The target is a ubiquitin-like domain-containing protein from Ficus carica, possibly just one domain of it.

Target sequence: MDINDTVLKLKERILEADTGLVSSSLTWSKLTVRYKGQELEDSRRLREYEVSEDSEMEVRVRKVKRMNVFVQSKCETKKIPVWVNPSDNVEVLKPLLKKMNEEYDFPLPPEYFFIHKQDVMDNDKSFRWNRVAQGDIIDVFPGSVISG

Starting minibinder sequence: SNEEEEEEEEFEFTLSEEELLLLLALVLKRAEENEDDDIEYRIRFFKLKGGRWRARFTIIRSRQ

Computed backbone of the complex, before any changes:
């Protein structure tokens, strides 16, 4: 372990130790590195936290579990079940919905945004950040959201 | 801890750096394959003289 490395680099070394793992940003979000009760940021170097080569560190690994959500068009009452990782950004829904529109005639406006429990969702944030839970409904509304 | 008394299974190893990295990777792989949402794995480690590592592996099951 090199204290001049970033926390992200340490995580990358762990992933490289098992060549059977598929590299993904999802895997990095499930590894947390801690020192003296503090979670370390990926972009910081270990020495910035006063970590030395002899320091005791802790890695925590939480299970990644997909959850089922329902995507519903407000123009129609139909909804489709979708399995997502809670840590994925909501934007992953867009290519799926485009495919559903093209292959299965799912109604999809040319411009749309997502609503969850009366809040406009931030597509650049995860389902978890948007407080989506197992079995929740995500509504597709026509229109565009200009300010983020 | 303030969590319920669900801290279970703890193991200690003395490992080379390569073995430590492999242990961490295998724990990650197992966590991704596990269907149980209430499991967390914790690995505490520090370097020993001579380039070996002491690792303490803990499995936490809670929230049942």
């Amino acid at each position: 372990m090199d204290i001049n490395d970033t926390v992200l680099k340490l995580k990358e070394r762990i992933l490289e130790a098992d060549t059977g793992l598929v590299s993904s940003s999802l895997t990095w979000s499930k590894l947390t590195v801690r020192y003296k009760g503090q979670e370390l940021e990926d972009s910081r170097r270990l020495r910035e936290y006063e970590v030395s080569e002899d320091s005791e560190m802790e890695v925590r690994v939480r299970k990644v579990k997909r959850m089922n959500v329902f995507v519903q068009s407000k123009c129609e009452t139909k909804k489709i079940p979708v399995w997502v990782n809670p840590s994925d950004n909501v934007e992953v829904l867009k290519p799926l919905l485009k495919k559903m529109n093209e292959e299965y005639d799912f109604p999809l406006p040319p411009e749309y945004f997502f609503i969850h429990k009366q809040d406009v969702m931030d597509n650049d944030k995860s389902f978890r950040w948007n407080r989506v839970a197992q079995g929740d409904i995500i509504d597709v509304f026509p229109g565009s959201v200009i300010s983020g | 801890s303030n969590e319920e008394e669900e801290e279970e299974e703890e193991f200690e190893f003395t490992l080379s750096e390569e073995e430590l990295l492999l242990l961490l990777a295998l724990v990650l792989k197992r966590a991704e394959e596990n269907e149980d949402d209430d499991i967390e794995y914790r690995i505490r480690f520090f370097k020993l003289k001579g380039g070996r590592w002491r690792a303490r592996f803990t499995i936490i099951r809670s929230r049942q």

All structures here are models, and every effect on binding is a prediction drawn from them, not a measurement.

The first step makes the substitution K29→W in the binder's first helix, and the variant ranks worse than the starting design. Lysine and tryptophan both rest against target L21, so the large ring finds no new partner. Elsewhere, binder E32 gains a salt bridge to target K30 and binder Y41 meets target V61, while binder D37 loses target K65. These mixed changes do not clearly explain the drop. The starting design remains the current lead.

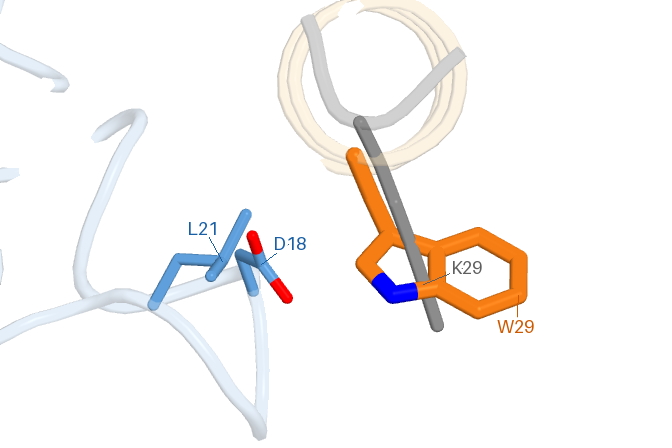
K29→W beside target D18 and L21, with the old side chain in gray, the new one in orange and target residues in blue. Only one of the repeated predictions is pictured each time, with dashes for its possible hydrogen bonds; only those that persist from model to model count as bonds in the text.

With L28→V, one position earlier in the same helix, predicted affinity is higher. The leucine lies against target L31, whereas the valine contacts target L15 and V61. A shorter side chain that is still hydrophobic may let the helix settle more comfortably between the target's helix and strand. This variant becomes the current lead.

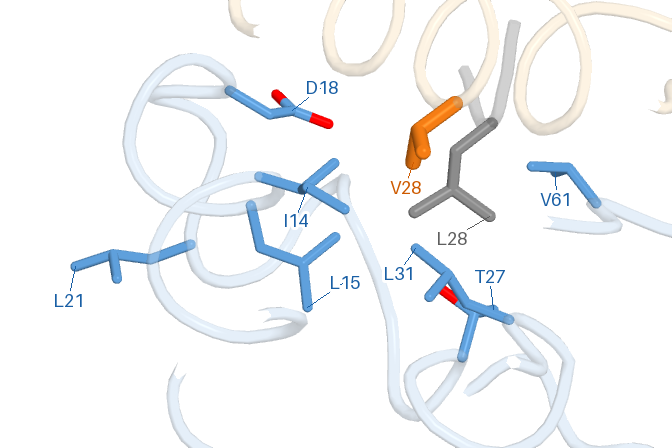
L28→V among target I14, L15, D18, L21, T27, L31 and V61.

The next step pairs L21→D in the binder's helix with F45→S in its second strand, and the variant is predicted to bind far worse. In the current lead, binder L21 grazes target R13 and I14, while F45 sits against target M1, M57 and V59 and shares a backbone hydrogen bond with M57. The variant cannot be placed reliably on the target. A charge beside a nonpolar surface and the loss of an aromatic ring could each be costly, but their effects cannot be separated. Neither is kept.

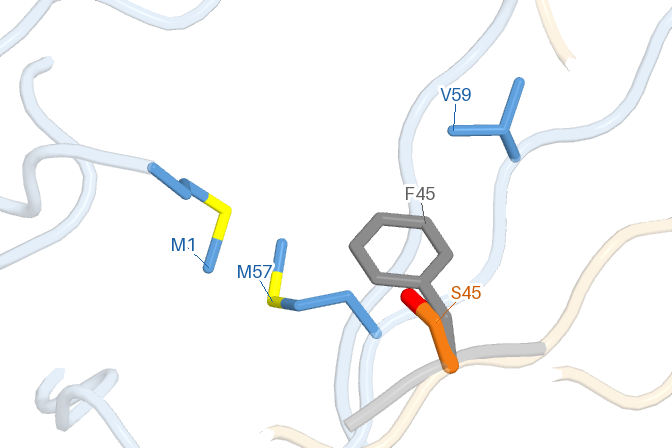
F45→S with target M1, M57 and V59, the variant overlaid on the earlier design's pose.

Combining F45→Y with W53→V, in the binder's third strand, underperforms in silico by a wide margin. Both original rings touch target M1, and F45 also covers target M57 and V59. No dependable binding arrangement emerges for the variant. Tyrosine may push a hydroxyl into a nonpolar patch, and valine may be too short to replace tryptophan. The current lead keeps both original residues.

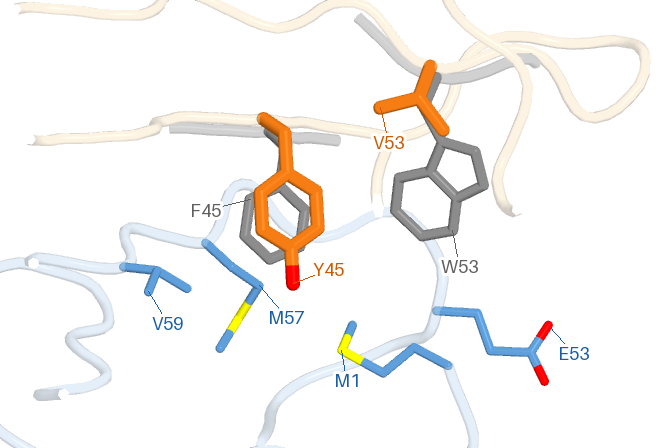
F45→Y and W53→V near target M1, E53, M57 and V59.

N34→Y in a binder loop, together with F46→Y in the second strand, gives lower predicted affinity. Binder position 34 goes from a glancing contact with target K63 to a backbone hydrogen bond with it, and either ring at position 46 leans on target E56. Binder W53, however, loses its contact with target M1. That loss may outweigh the new bond, though it cannot be traced to either substitution. Both are dropped.

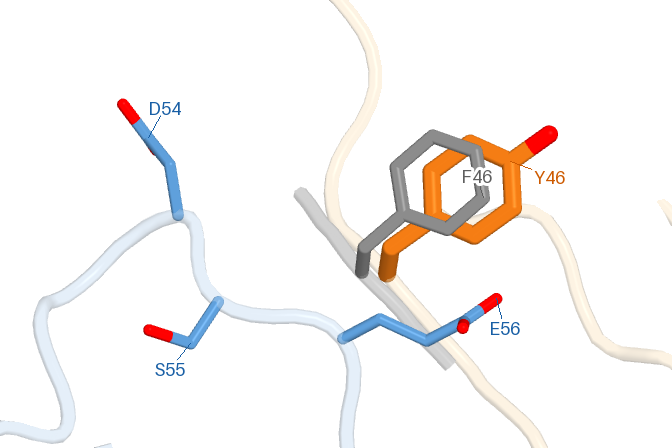
F46→Y alongside target D54, S55 and E56.

The loop substitution E35→L ranks about the same as the current lead. The glutamate only brushes target K63, and the leucine has no lasting contact with the target. A salt bridge appears between binder E40 and target R62 without evident benefit. Position 35 seems to contribute little, and the substitution is not adopted.

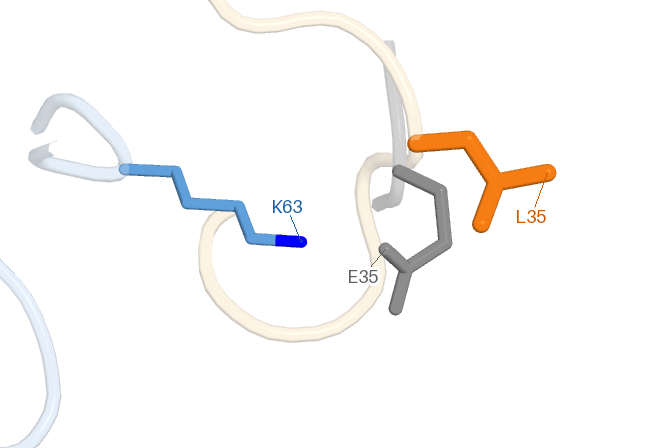
E35→L near target K63.

When E35→K is paired with F46→L, predicted affinity is essentially unchanged. The lysine skims target K63 just as the glutamate does, despite the reversed charge. Leucine at binder position 46 retains the contact with target E56 and adds D54 and S55, suggesting that this target loop does not need an aromatic partner. The current lead stays as it is.

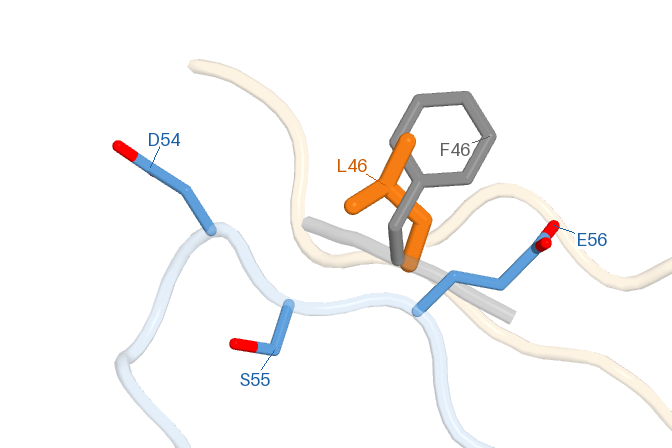
F46→L alongside target D54, S55 and E56.

A variant carrying R42→Q and W53→I, in the binder's second and third strands, is predicted to bind worse. Binder R42 lies across target E58 and R60. Glutamine removes the positive charge close to R60 and still touches that residue, but gives up E58, while isoleucine at position 53 fails to hold target M1. Binder R44 also loses target E56, although binder K47 gains a salt bridge to target E53. The lost contacts plausibly outweigh any relief of repulsion, and either substitution could be responsible. Neither goes forward.

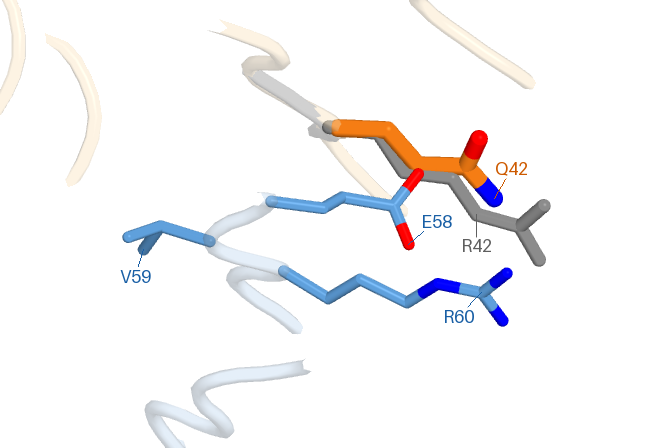
R42→Q opposite target E58, V59 and R60.

Next come E35→Y in the loop and I43→D in the second strand, which together rank worse. Binder position 35 stays in marginal contact with target K63, and position 43 keeps its backbone hydrogen bond to target V59. Binder E40 loses target R60, while binder V28 reaches target L21 and binder E32 hydrogen bonds to target S24. Because position 35 tolerates other residues, the aspartate is the likelier cause: it is a poor strand former and puts a charge near a hydrophobic valine. The pair is set aside.

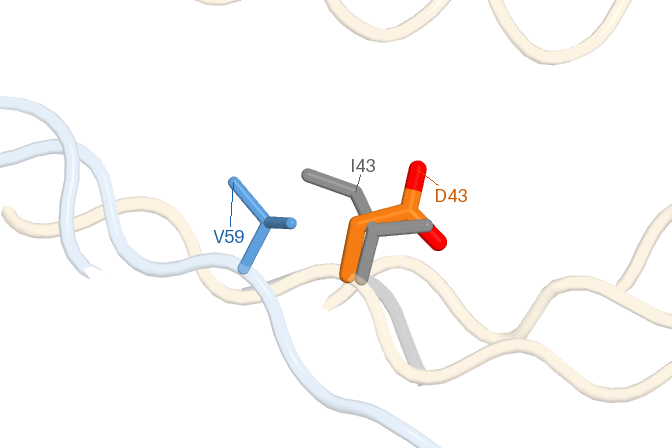
I43→D opposite target V59.

Predicted affinity is far lower when L24→E in the helix accompanies F45→Y. In the current lead, binder L24 touches target I14 and V59, and F45 shares V59 while also contacting target M1 and M57. The variant has no trustworthy modeled position, so its contacts are unknown. Burying glutamate here would probably be costly. Both variants containing Y45 fall sharply, which casts suspicion on the hydroxyl, but neither tests it alone. The current lead is unchanged.

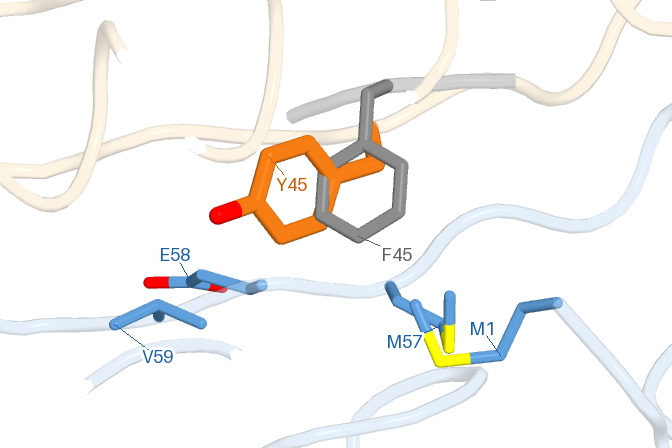
F45→Y with target M1, M57, E58 and V59.

The following step combines A31→V in the helix with S62→Y in the third strand, and it outperforms the current lead in silico. Where alanine scarcely reaches target V61 and K63, valine fits against V61, R62 and K63. The tyrosine lies against target R62, whereas the serine has no persistent partner. Binder E3 also gains a salt bridge to target R62, as binder E40 loses one to target R60. Fuller coverage of the end of this target strand may explain the gain, with the share of each substitution unknown. Both enter the current lead.

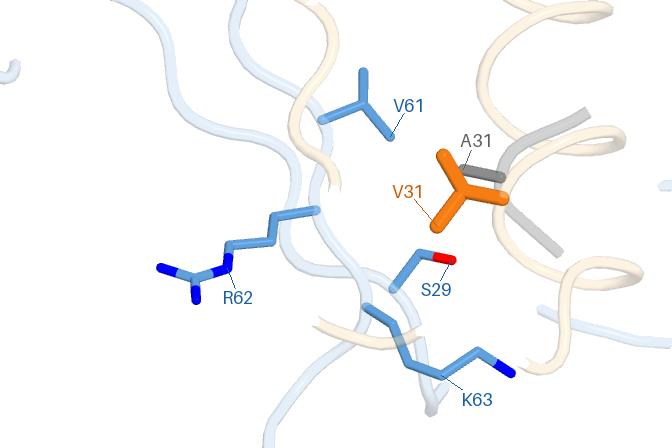
A31→V near target S29, V61, R62 and K63.

With L21→F and L26→M, both in the helix, the binder is predicted to bind better. Leucine at position 21 contacts target I14, while phenylalanine extends along the target helix over L10, R13 and I14. Binder position 26 goes from a faint contact with target D18 to no stable contact. The broader reach of the ring is the more plausible source of improvement, although it is not tested separately. The pair is carried into the current lead.

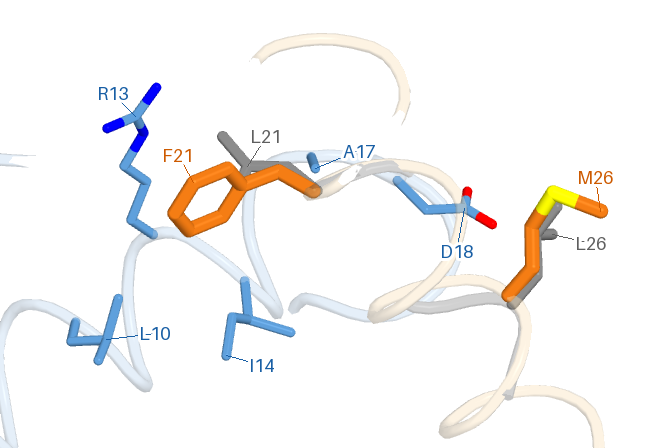
L21→F and L26→M with target L10, R13, I14, A17 and D18.

On its own, F45→L ranks worse. Leucine preserves the backbone hydrogen bond with target M57 but loses the ring's side-chain contacts with M57 and V59. Other contacts go too: binder L24 with target V59, binder V28 with target L31, and binder R42 with target E58. Hydrophobic character alone thus appears insufficient, and the size and flat shape of phenylalanine may help seat the surrounding interface. F45 stays.

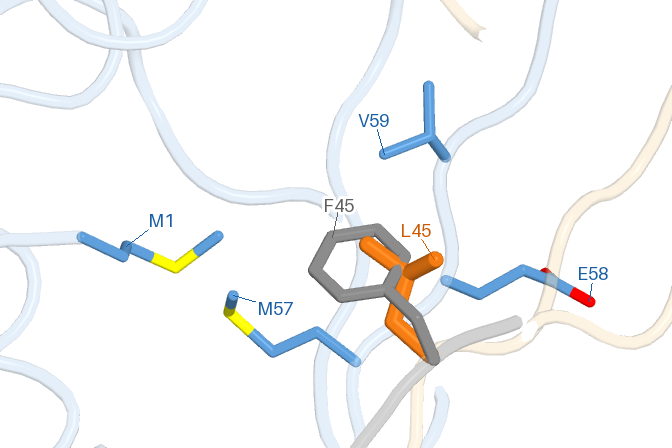
F45→L with target M1, M57, E58 and V59.

Making F11→M in the binder's first strand and Q64→N at its C terminus leaves predicted affinity about level. Neither residue at position 11 engages the target consistently, and asparagine loses only the glutamine's fleeting contact with target K65. Both positions seem peripheral to binding, and the substitutions are not retained.

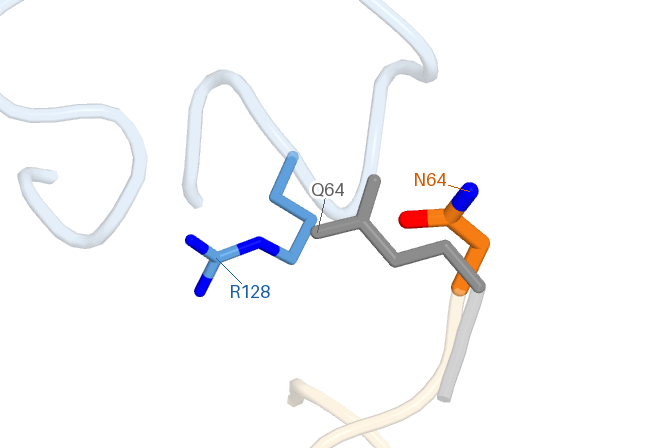
Q64→N with target R128, the old binder overlaid on the new pose.

The loop substitution D37→Y performs much like the current lead in silico. Tyrosine keeps the backbone hydrogen bond to target R62 and the contact with K63, and extends to target V64 and K65. Meanwhile, binder V28 loses target L31. The changes may cancel, or the added contacts at the edge of the site may be worth little. D37 is kept.

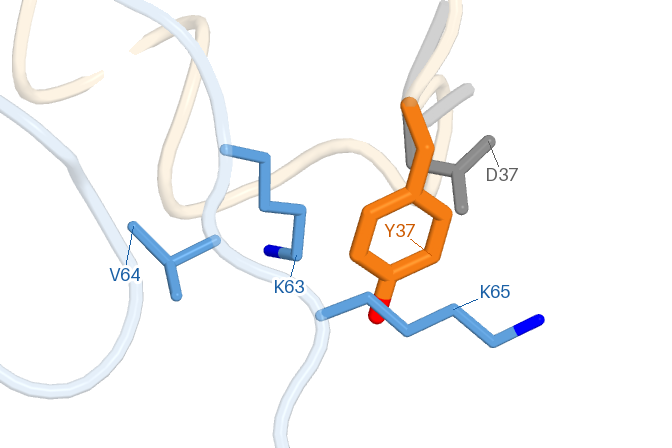
D37→Y beside target K63, V64 and K65.

After L24→I in the helix, the design is predicted to bind about as well as before. Both isomers contact target I14 and V59. Binder L22 picks up target A17 and D18 and binder I43 picks up target V59, while binder A25 loses target A17. The site seems to accept either aliphatic shape with small adjustments, and the current lead keeps its leucine.

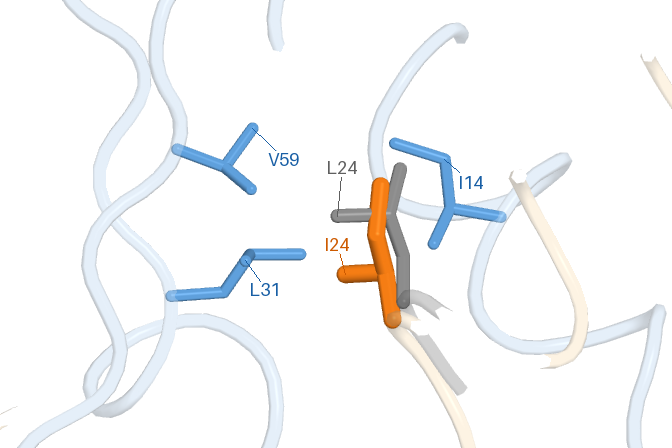
L24→I among target I14, L31 and V59.

E32→H, also in the helix, ranks on a par with the current lead. The glutamate touches target S25, W28 and S29, hydrogen bonds to the side chain and backbone of S29, and makes a backbone hydrogen bond to target K63. Histidine retains only W28, and binder V28 loses target L31. The contacts do not explain why these losses cost so little. The substitution is not taken up.

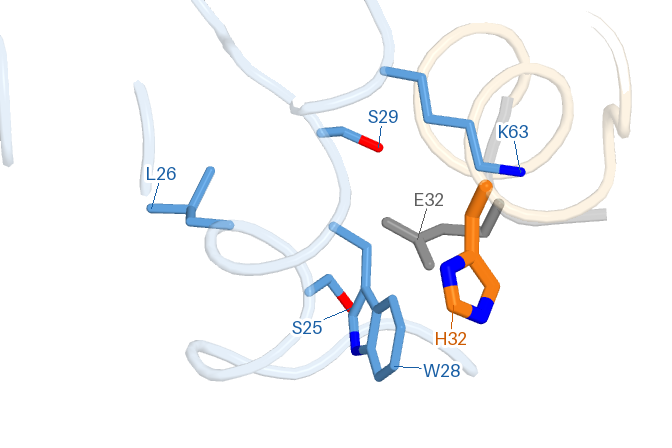
E32→H near target S25, L26, W28, S29 and K63.

The best design overall carries L21→F, L26→M, L28→V, A31→V and S62→Y. Its predicted affinity is far higher than that of the starting design, and its interface is modeled with confidence.

Final minibinder sequence: SNEEEEEEEEFEFTLSEEELFLLLAMVVKRVEENEDDDIEYRIRFFKLKGGRWRARFTIIRYRQ

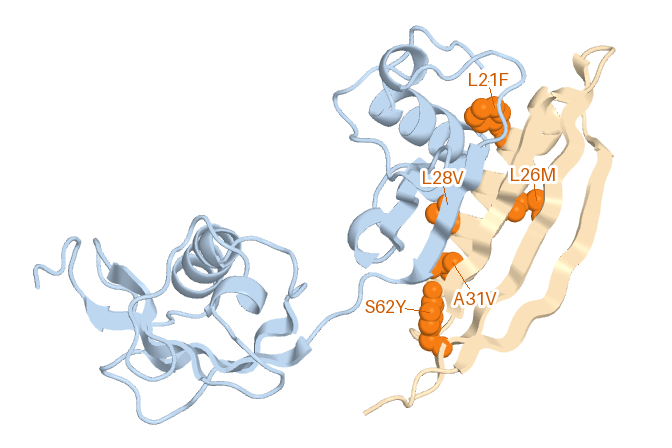
The whole final complex, with the target in pale blue, the binder in pale orange and side chains that differ from the start as orange spheres.

The predictions favor a binder that pairs a strand with the target's strand and lays a helix over the neighboring hydrophobic surface. Binder Y41, I43 and F45 make backbone hydrogen bonds with target V61, V59 and M57, respectively. Phenylalanine is the preferred residue among those tried at position 45, where even leucine falls short. The models also support keeping binder W53 against target M1, binder R42 and R44 by target E58 and E56, and an uncharged residue at position 43, although that evidence comes from paired substitutions.

Along the binder helix, the favored pattern is an aromatic ring at 21 for target L10, R13 and I14, leucine or isoleucine at 24 for target I14 and V59, and compact valines at 28 and 31 around target V61. Tyrosine at binder position 62, introduced with V31, adds contact with target R62. Binder positions 11, 32, 35, 37 and 64 appear tolerant of the substitutions tried, and extra contacts at the rim do not reliably raise predicted affinity. The predictions argue against tryptophan at binder position 29 and, with the caution that each comes paired with another substitution, against acidic residues at 21, 24 or 43 and serine or tyrosine at 45.